Engineering an antibody Fv against an Acinetobacter YjgF family protein

A protein surface that mixes charged and oily groups poses a chemical problem: a binder must cover the nonpolar patches without stripping water from polar groups that it cannot pair. The site considered here, on a YjgF family translation initiation inhibitor from Acinetobacter, was such a surface. Its helices and neighboring loops placed glutamates and glutamines among aliphatic and aromatic side chains.

Target sequence: MKTTSTPRTSCLNILNPETLYNPQPFAYSHVVEVQNFRRILHIAGQGGETRDGELSAVFAEQVWQAFHNLESALHAVDATLQDVAVLRVLIVEHSVEKHTVLIEIMQQLWRNQAFPACTLIPVSGLALTTMLFEVEATAYTV

Starting Fv: VH: EVQLVESGGGLVQPGGSLRLSCAASGLTSKFYRESWVRQAPGKGLEWVSVFGINEPLDNADSVKGRFTISRDNSKNTLYLQMNSLRAEDTAVYYCARHDLGGDSAVWGQGTTVTVSS VL: DIQMTQSPSSLSASVGDRVTITCRASQSIDVFLNWYQQKPGKAPKLLIYAASKLQSGVPSRFSGSGSGTDFTLTISSLQPEDFAIYYCQELLGSGGIYTFGPGTKVDIK

Modelled complex:
């Protein structure tokens, strides 16, 4: 039985067992193993609001801004997207088109490799009636 | 109504170089991918290179190390620099723009590259 | 690396015939599949996206079905203007590259 191991940070190891389908085209990994870390960083769900609270009506713009906000939160604690072990993604009125937008953005942000573990949850609504997307993350650093 | 126009094709000898251009016009969204797709005479479509939202993303294995995609946002123009050209690179080269999500696609008319002695 | 195949490679049919073209992916791509029509000397034109959704302006005689690895494009009543090559394309992408099927040529008798 073989397991594919992907390059990692000093405390993260990406594992995709060959007994499971290949998750990389869907921009996630089956397993992120965490060892020898000093900090656990819980990043609250990020929506697509700008610093001034503006929220685009366009789903893709909300997704892009939400990940930018996630990067900003991580940067404030001396971390990056590469330190993220797991994501939870919330999508209002999920569709194949919205799923493809998410995949394409994640492929770019993680450079098509070493994706975090991820759960996608369709929801009926989020904290604001105009929110279409939210992303929560847990990261680990040394 | 986005329109794409390719240019820069022509006849070149093996080992030579060409730079293709794809000028975009019309109203555009912020979130799209742009790519080069080629079609050899009598053959199917082959994806060659892709430019992501704000940076180059990847090239097909058959052209890695030889082709470089780039974009000049001030001119709204996508480029493909083709070096070390081979006979098998002979094709019509299309540029294509895909909105994220794949529900909209715009193609140019194509520009012909012929690599021959 | 997702490989796409199409069947048949070519076919001839009469106006009014029902035409069925199949596309197979080497691994599940869920519904992330487009169908294109390409007429001689022209760029490809999107017909169907998300496996089954008809693009705006495309005649209702075109329909798509399938999910996972097996997909079908159907032309319910072939018209003279449907002479073309039809390509499927996966949109799941590995490394940002979307693979096309080899194409199916439809000739009108």
């Amino acid at each position: 039985m073989k397991t594919t191991s992907t390059p990692r940070t000093s405390c993260l190891n990406i594992l995709n067992p060959e007994t499971l389908y290949n998750p990389q085209p869907f921009a996630y990994s089956h397993v992120v193993e965490v060892q020898n870390f000093r900090r656990i960083l819980h990043i609250a769900g990020q929506g697509g609001e700008t610093r001034d609270g503006e929220l685009s009506a366009v789903f893709a713009e909300q997704v892009w801004q939400a990940f930018h906000n996630l990067e900003s939160a991580l940067h404030a604690v001396d971390a990056t997207l590469q330190d993220v072990a797991v994501l939870r993604v919330l999508i209002v009125e999920h569709s194949v088109e919205k799923h493809t937008v998410l995949i394409e953005i994640m492929q770019q942000l993680w450079r098509n490799q070493a994706f975090p573990a991820c759960t996608l949850i369709p929801v009926s609504g989020l904290a604001l009636t105009t929110m279409l997307f939210e992303v929560e993350a847990t990261a680990y650093t040394v | 109504e986005v329109q794409l126009v390719e240019s820069g094709g022509g006849l070149v000898q093996p080992g030579g170089s060409l730079r293709l251009s794809c000028a975009a016009s019309g109203l555009t969204s912020k979130f799209y991918r742009e790519s080069w797709v080629r079609q050899a005479p009598g053959k199917g479509l082959e994806w060659v290179s892709v430019f992501g939202i704000n940076e180059p993303l990847d090239n097909a294995d058959s052209v890695k190390g030889r082709f470089t995609i780039s974009r000049d946002n001030s001119k709204n123009t996508l480029y493909l620099q083709m070096n070390s050209l081979r006979a098998e690179d002979t094709a019509v080269y299309y540029c294509a723009r895909h909105d994220l999500g794949g529900d909209s696609a715009v193609w140019g008319q194509g520009t012909t590259v012929t690599v021959s002695s | 690396d997702i490989q796409m195949t199409q069947s048949p490679s070519s076919l001839s049919a009469s106006v009014g015939d029902r035409v069925t073209i199949t596309c197979r992916a080497s691994q599940s791509i869920d519904v992330f599949l487009n169908w294109y029509q390409q007429k001689p000397g022209k760029a490809p034109k999107l017909l169907i996206y998300a496996a089954s959704k008809l693009q705006s302006g495309v005649p209702s005689r075109f329909s798509g079905s399938g999910s996972g690895t097996d997909f079908t494009l159907t032309i319910s009543s072939l018209q003279p203007e449907d002479f073309a090559i039809y390509y499927c394309q996966e949109l799941l992408g590995s490394g940002g590259i979307y693979t096309f099927g080899p194409g199916t040529k439809v000739d009108i008798k």

All structures and binding effects described here came from computation rather than measurement. Binder residues are marked HC (heavy chain) or LC (light chain) and numbered sequentially along each chain, without an antibody numbering scheme. Unmarked residues belong to the target. Each mutant was made from the running best and compared with it.

1. HC R33->Y + LC L91->H was flagged as a possible affinity gain. In CDR-H1, the tyrosine kept the arginine's packing on E104 and hydrogen bond to its backbone, but gave up a bond to Q107. In CDR-L3, the histidine bonded to E104, where leucine had made no steady contact. HC H98 also bonded to E104, HC E55 bonded to Q108, and HC I53 packed on I105. Better pairing of the glutamate may have helped, although neither edit was tested alone. Both were carried forward.

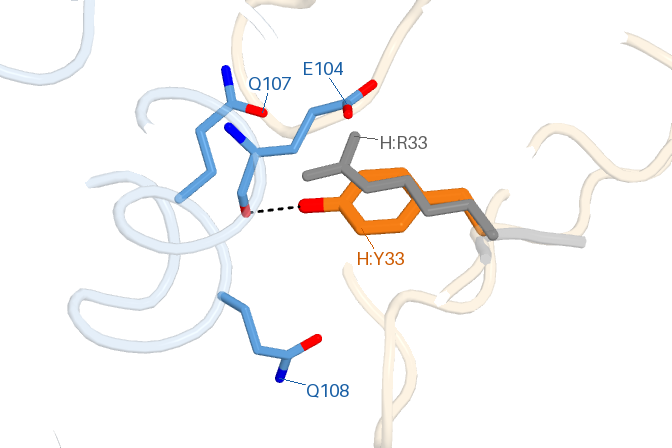
HC R33->Y is shown with target E104, Q107 and Q108, with the old side chain gray, the new one orange and target residues blue. Here and below, any dashes link polar atoms that lie close in one sampled model; the text goes by what most predictions agree on, which may be fewer bonds.

2. LC S94->P was predicted to yield a binder equivalent to the running best. This CDR-L3 serine only grazed N112, and proline grazed Q107 and N112. The loop apparently tolerated the stiffer residue without profiting from it, and serine stayed.

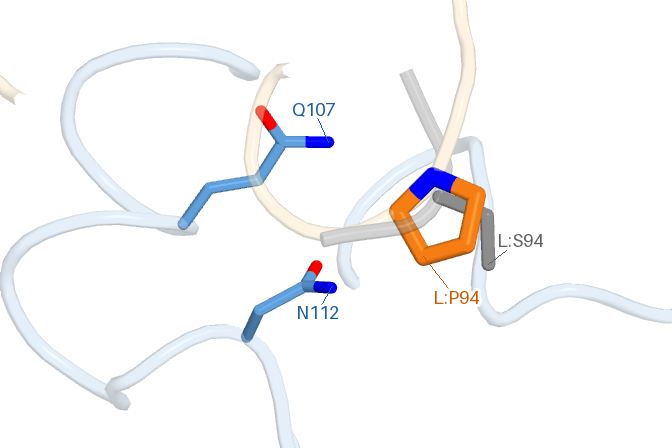
LC S94->P is shown beside target Q107 and N112.

3. The LC L92->S mutant was expected to be less able to bind the target. The CDR-L3 leucine had packed on P25 and F26 and made a backbone hydrogen bond to Q107, whereas serine merely brushed P25. Other contacts faded too, including LC F32 on V96. A small polar side chain probably could not cover the two nonpolar rings, so leucine was retained.

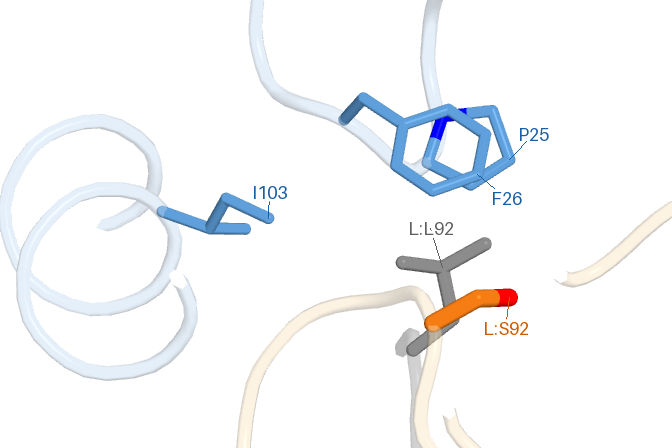
LC L92->S is shown with target P25, F26 and I103.

4. HC F31->Y was computed to leave affinity about unchanged. The CDR-H1 phenylalanine packed on A60, E61 and W64. Tyrosine kept the contacts with E61 and W64 and hydrogen-bonded to W64, but left A60. The new bond may simply have offset the lost packing, and the edit was not adopted.

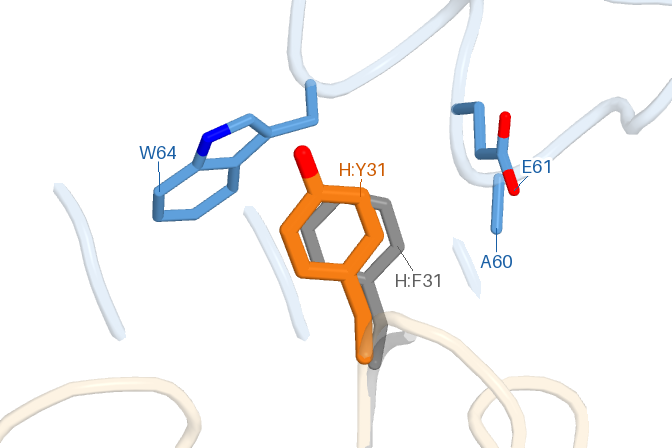
HC F31->Y is shown against target A60, E61 and W64.

5. HC L100->S, applied to this binder, gave a much looser complex in the prediction. The CDR-H3 leucine had lain against V101, E104 and I105, and serine replaced that packing with a hydrogen bond to E104. HC N54 gained contact with W64, while HC I53 lost its packing on Q108. The polar bond was probably poor compensation for uncovering a hydrophobic stretch of helix. Leucine stayed.

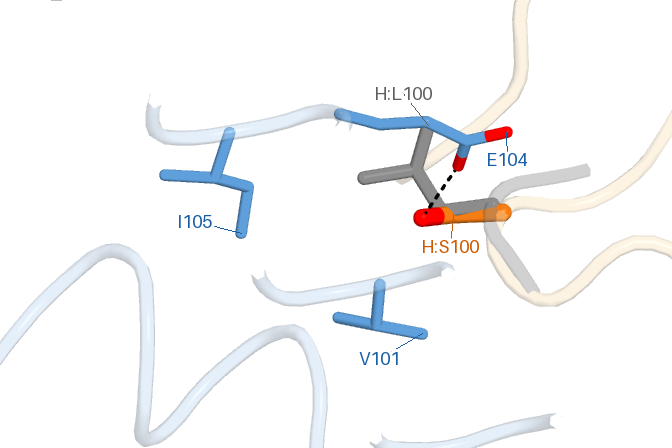
HC L100->S is shown with target V101, E104 and I105.

6. The HC G52->N mutant was predicted to bind far less well. The CDR-H2 glycine barely reached Q108, yet with asparagine the complex could not be modelled reliably, so there were no new contacts to interpret. Glycine might have been needed for its small size or its unusual backbone freedom, and it was kept.

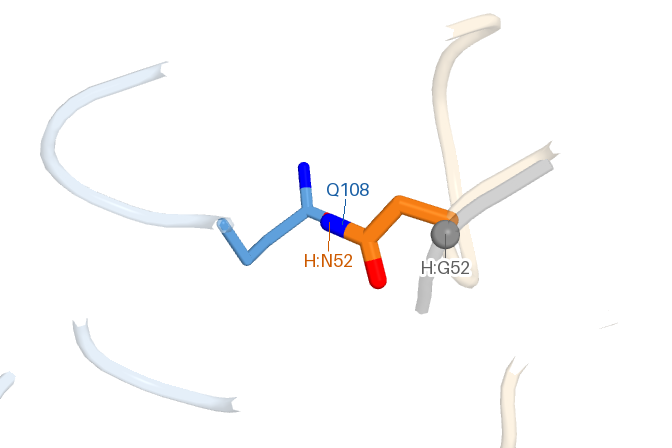
HC G52->N is shown near target Q108, with the mutant laid onto the earlier design's pose.

7. LC G95->Y registered no clear change in predicted affinity. The CDR-L3 glycine had offered a backbone hydrogen bond to N112. Tyrosine packed on R111, N112 and F115, bonded to Q24, and made a backbone bond to Q107. Meanwhile HC K30 left E61, HC I53 left I105, and HC E55 lost its bond to Q108. Local gains seem to have been paid for across the interface, and the edit was set aside.

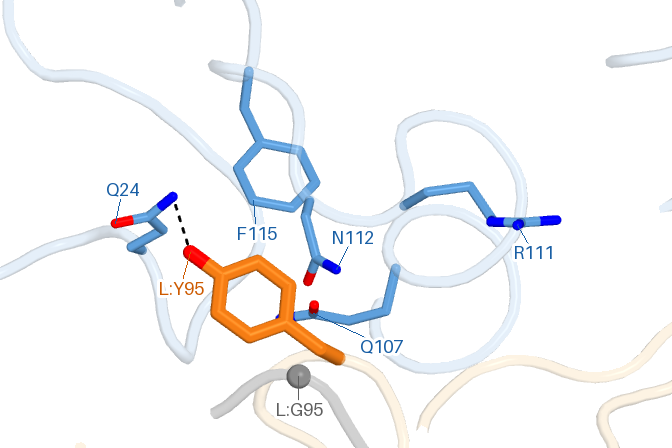
LC G95->Y is shown among target Q24, Q107, R111, N112 and F115.

8. HC L57->H + HC L100->V yielded a looser binder in the model. In CDR-H2, histidine packed on Q108 and N112 and bonded to N112, where leucine had only skimmed Q107 and Q108. In CDR-H3, the shorter valine held V101 and I105 but no longer packed on E104. HC N54 and HC E55 both lost their bonds to Q108, and HC I53 left I105. Either edit could have been responsible, and neither was kept.

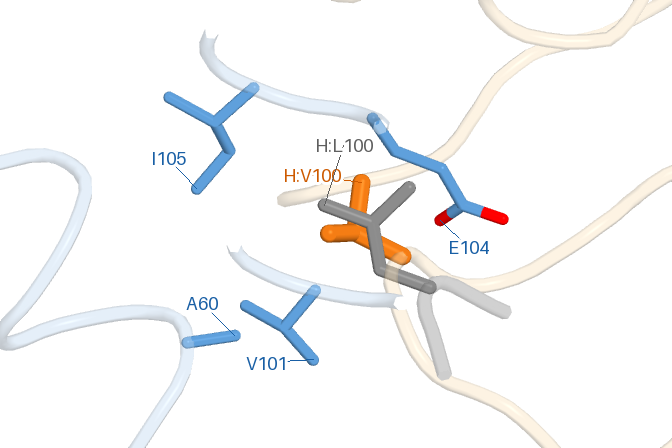
HC L100->V is shown with target A60, V101, E104 and I105.

9. The LC G95->L mutant was expected to be better able to bind the target. Leucine preserved the backbone bond to N112 and added packing on E104. HC N54 settled on W64 and LC S94 on N112, although HC Y33 let go of E104 and HC F31 of A60. A glutamate has nonpolar methylene groups beneath its charge, and leucine may have suited these, whereas the bulkier tyrosine had lain elsewhere. This mutant became the running best.

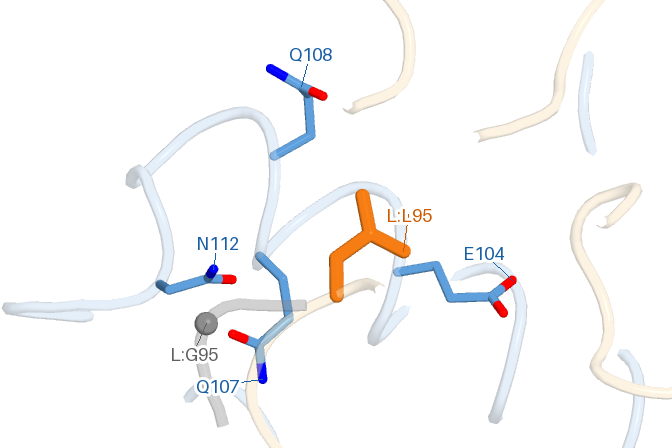
LC G95->L is shown with target E104, Q107, Q108 and N112, with the old binder laid onto the new pose.

10. LC L92->F + LC S94->H was flagged as probably neutral for affinity. Phenylalanine covered P25 and F26 as leucine had, and histidine added Q24 to the serine's contact with N112. HC N54 slipped off W64. The result was consistent with LC position 92 accepting either large hydrophobic residue, though opposing effects could have cancelled. The running best stood.

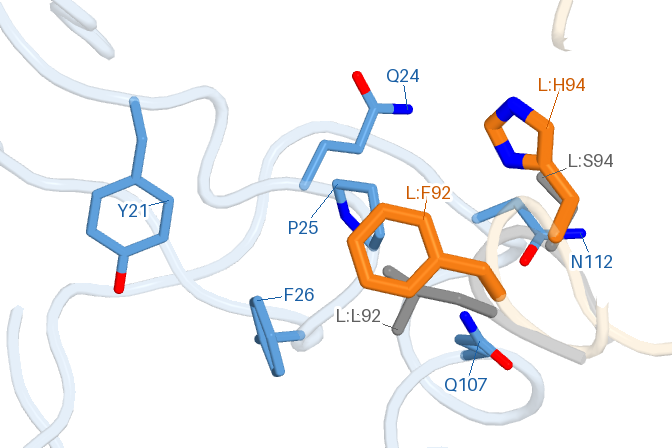
LC L92->F + LC S94->H is shown with target Y21, Q24, P25, F26, Q107 and N112.

11. LC S94->E was predicted to yield a tighter binder. Serine had packed on N112, while glutamate hardly touched Q107 and formed no salt bridge. The neighboring LC G93 gained a backbone-to-backbone hydrogen bond with P25, but LC L95 lost its bond to N112, HC E55 its bond to Q108, and HC I53 its contact with I105. A shift of CDR-L3 toward P25 may have helped, although the contacts did not clearly explain the result. The edit was carried forward.

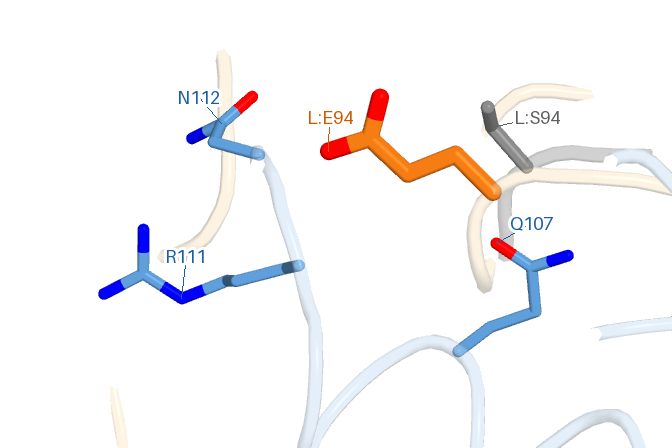
LC S94->E is shown near target Q107, R111 and N112.

12. The HC S29->F mutant was computed to be far less able to bind. This CDR-H1 serine had no steady contact with the target, and phenylalanine reached out to pack on V58. That added contact did not account for so large a penalty, and serine was retained.

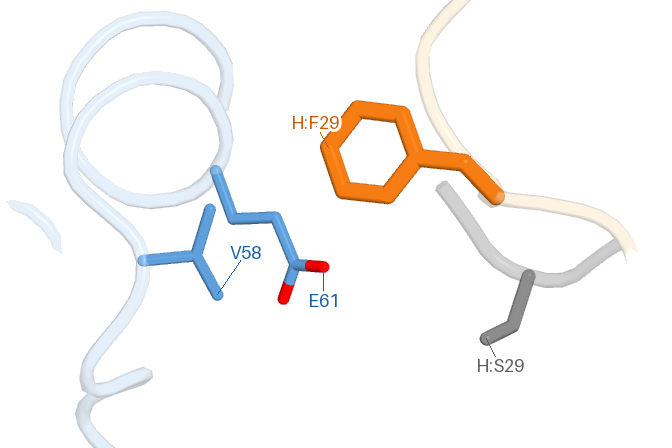
HC S29->F is shown near target V58 and E61.

13. HC G101->R brought a large predicted loss of affinity. The CDR-H3 glycine had hydrogen-bonded to E104 through its backbone. Arginine lost that bond and packed on V58, forming no salt bridge with the nearby glutamates. HC Y33 gained a bond to E104, but HC L100 came away from A60 and E104. The long side chain probably displaced the loop, so glycine stayed.

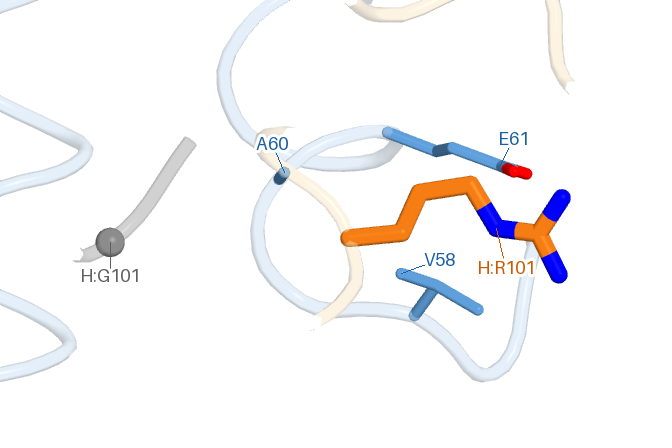
HC G101->R is shown with target V58, A60 and E61, with the old binder laid onto the new pose.

14. HC P56->F + LC F32->L yielded a far looser binder in the computation. In CDR-H2, phenylalanine packed on Q108, R111 and N112, where proline had scarcely met R111. However, HC N54 and HC L57 lost their hold on Q108, and the salt bridge from HC E55 to R111 broke. In CDR-L1, the original ring had nestled among F26, V96, H99, T100 and I103, while leucine only brushed F26, V96 and T100. Crowding at one site and underfilling at the other were both plausible causes. Neither edit was adopted.

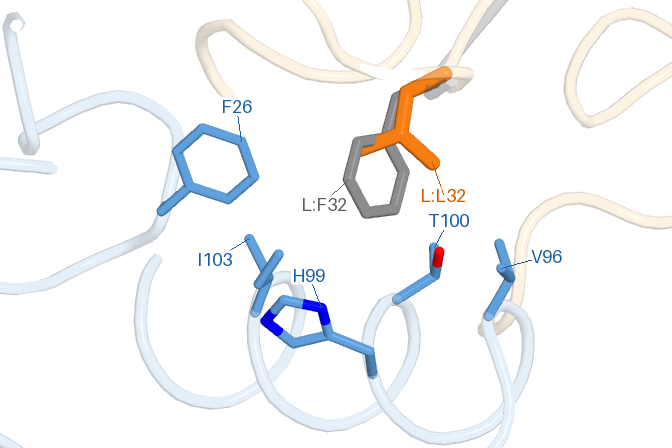
LC F32->L is shown among target F26, V96, H99, T100 and I103.

15. The LC L95->N + LC Y98->K mutant was expected to bind much less well. Leucine had packed on E104 and tyrosine had lightly touched it, but neither CDR-L3 replacement made steady contact with the target. HC Y33 returned to E104 and LC V31 packed on V96, while LC G93 lost its bond to P25. Lost packing and a disturbed loop may both have contributed, though the edits were not separated. Both were discarded.

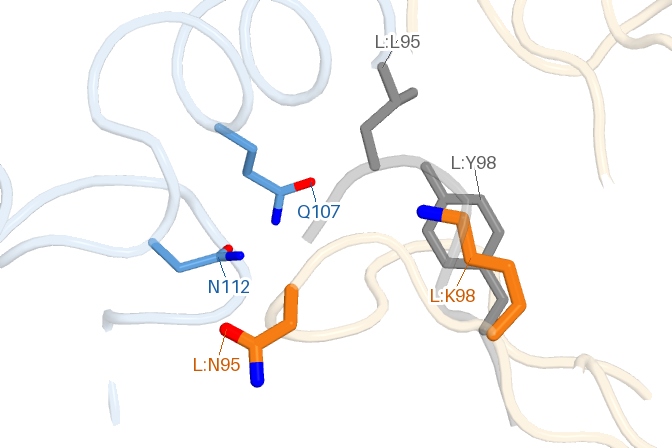
LC L95->N + LC Y98->K is shown near target Q107 and N112, with the old binder laid onto the new pose.

16. HC G52->E was flagged as a possible large affinity loss. Glycine again lay just within reach of Q108, and glutamate, like asparagine, gave no trustworthy model of the complex. Since a neutral and a charged side chain fared alike, lack of room or backbone strain seemed likelier than charge alone. Glycine remained.

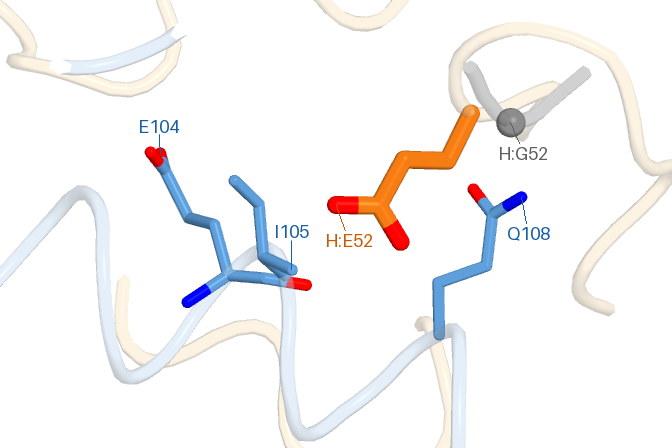
HC G52->E is shown near target E104, I105 and Q108, with the mutant laid onto the earlier design's pose.

The best design overall was the mutant from paragraph 11, carrying HC R33->Y + LC L91->H + LC S94->E + LC G95->L. Its interface was modelled with confidence, and it was predicted to bind far better than the starting Fv.

Final Fv: VH: EVQLVESGGGLVQPGGSLRLSCAASGLTSKFYYESWVRQAPGKGLEWVSVFGINEPLDNADSVKGRFTISRDNSKNTLYLQMNSLRAEDTAVYYCARHDLGGDSAVWGQGTTVTVSS VL: DIQMTQSPSSLSASVGDRVTITCRASQSIDVFLNWYQQKPGKAPKLLIYAASKLQSGVPSRFSGSGSGTDFTLTISSLQPEDFAIYYCQEHLGELGIYTFGPGTKVDIK

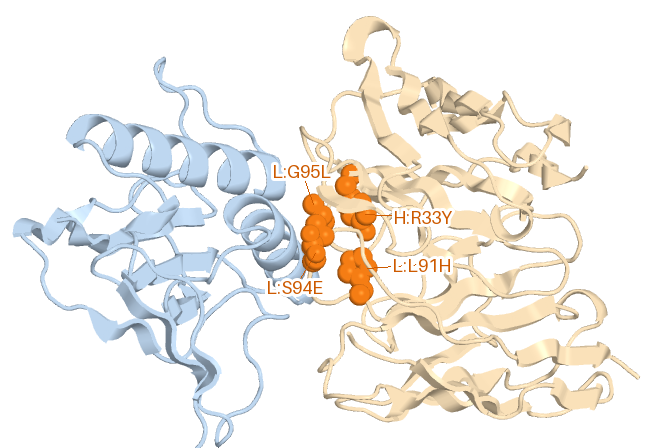
The whole final complex is shown with the target pale blue, the binder pale orange and the side chains that differ from the start as orange spheres.

For this target, the predictions favored well-fitted nonpolar side chains at a few positions: leucine at HC 100 against A60, E104 and I105, leucine at LC 95 against E104, and a large hydrophobic residue at LC 92 over P25 and F26. Aromatic rings suited HC 31 beside W64 and LC 32 in the patch running from F26 to I103. Polar contacts completed the modelled interface, with HC I53 and HC N54 bonding to Q108, HC E55 pairing with R111, LC Y49 and LC K53 engaging E97, and the backbones of HC G101 and LC G93 bonding to E104 and P25. Glutamate was preferred at LC 94, and HC Y33 with LC H91 was favored as a pair, although neither of those two kept a steady target contact in the final model.

The predictions weighed against trading HC L100 or LC L92 for serine, replacing the glycines at HC 52 and HC 101, and adding bulk at HC 29. They also gave little reason to pursue new contacts at the cost of established ones, particularly those between CDR-H2 and Q108 or R111.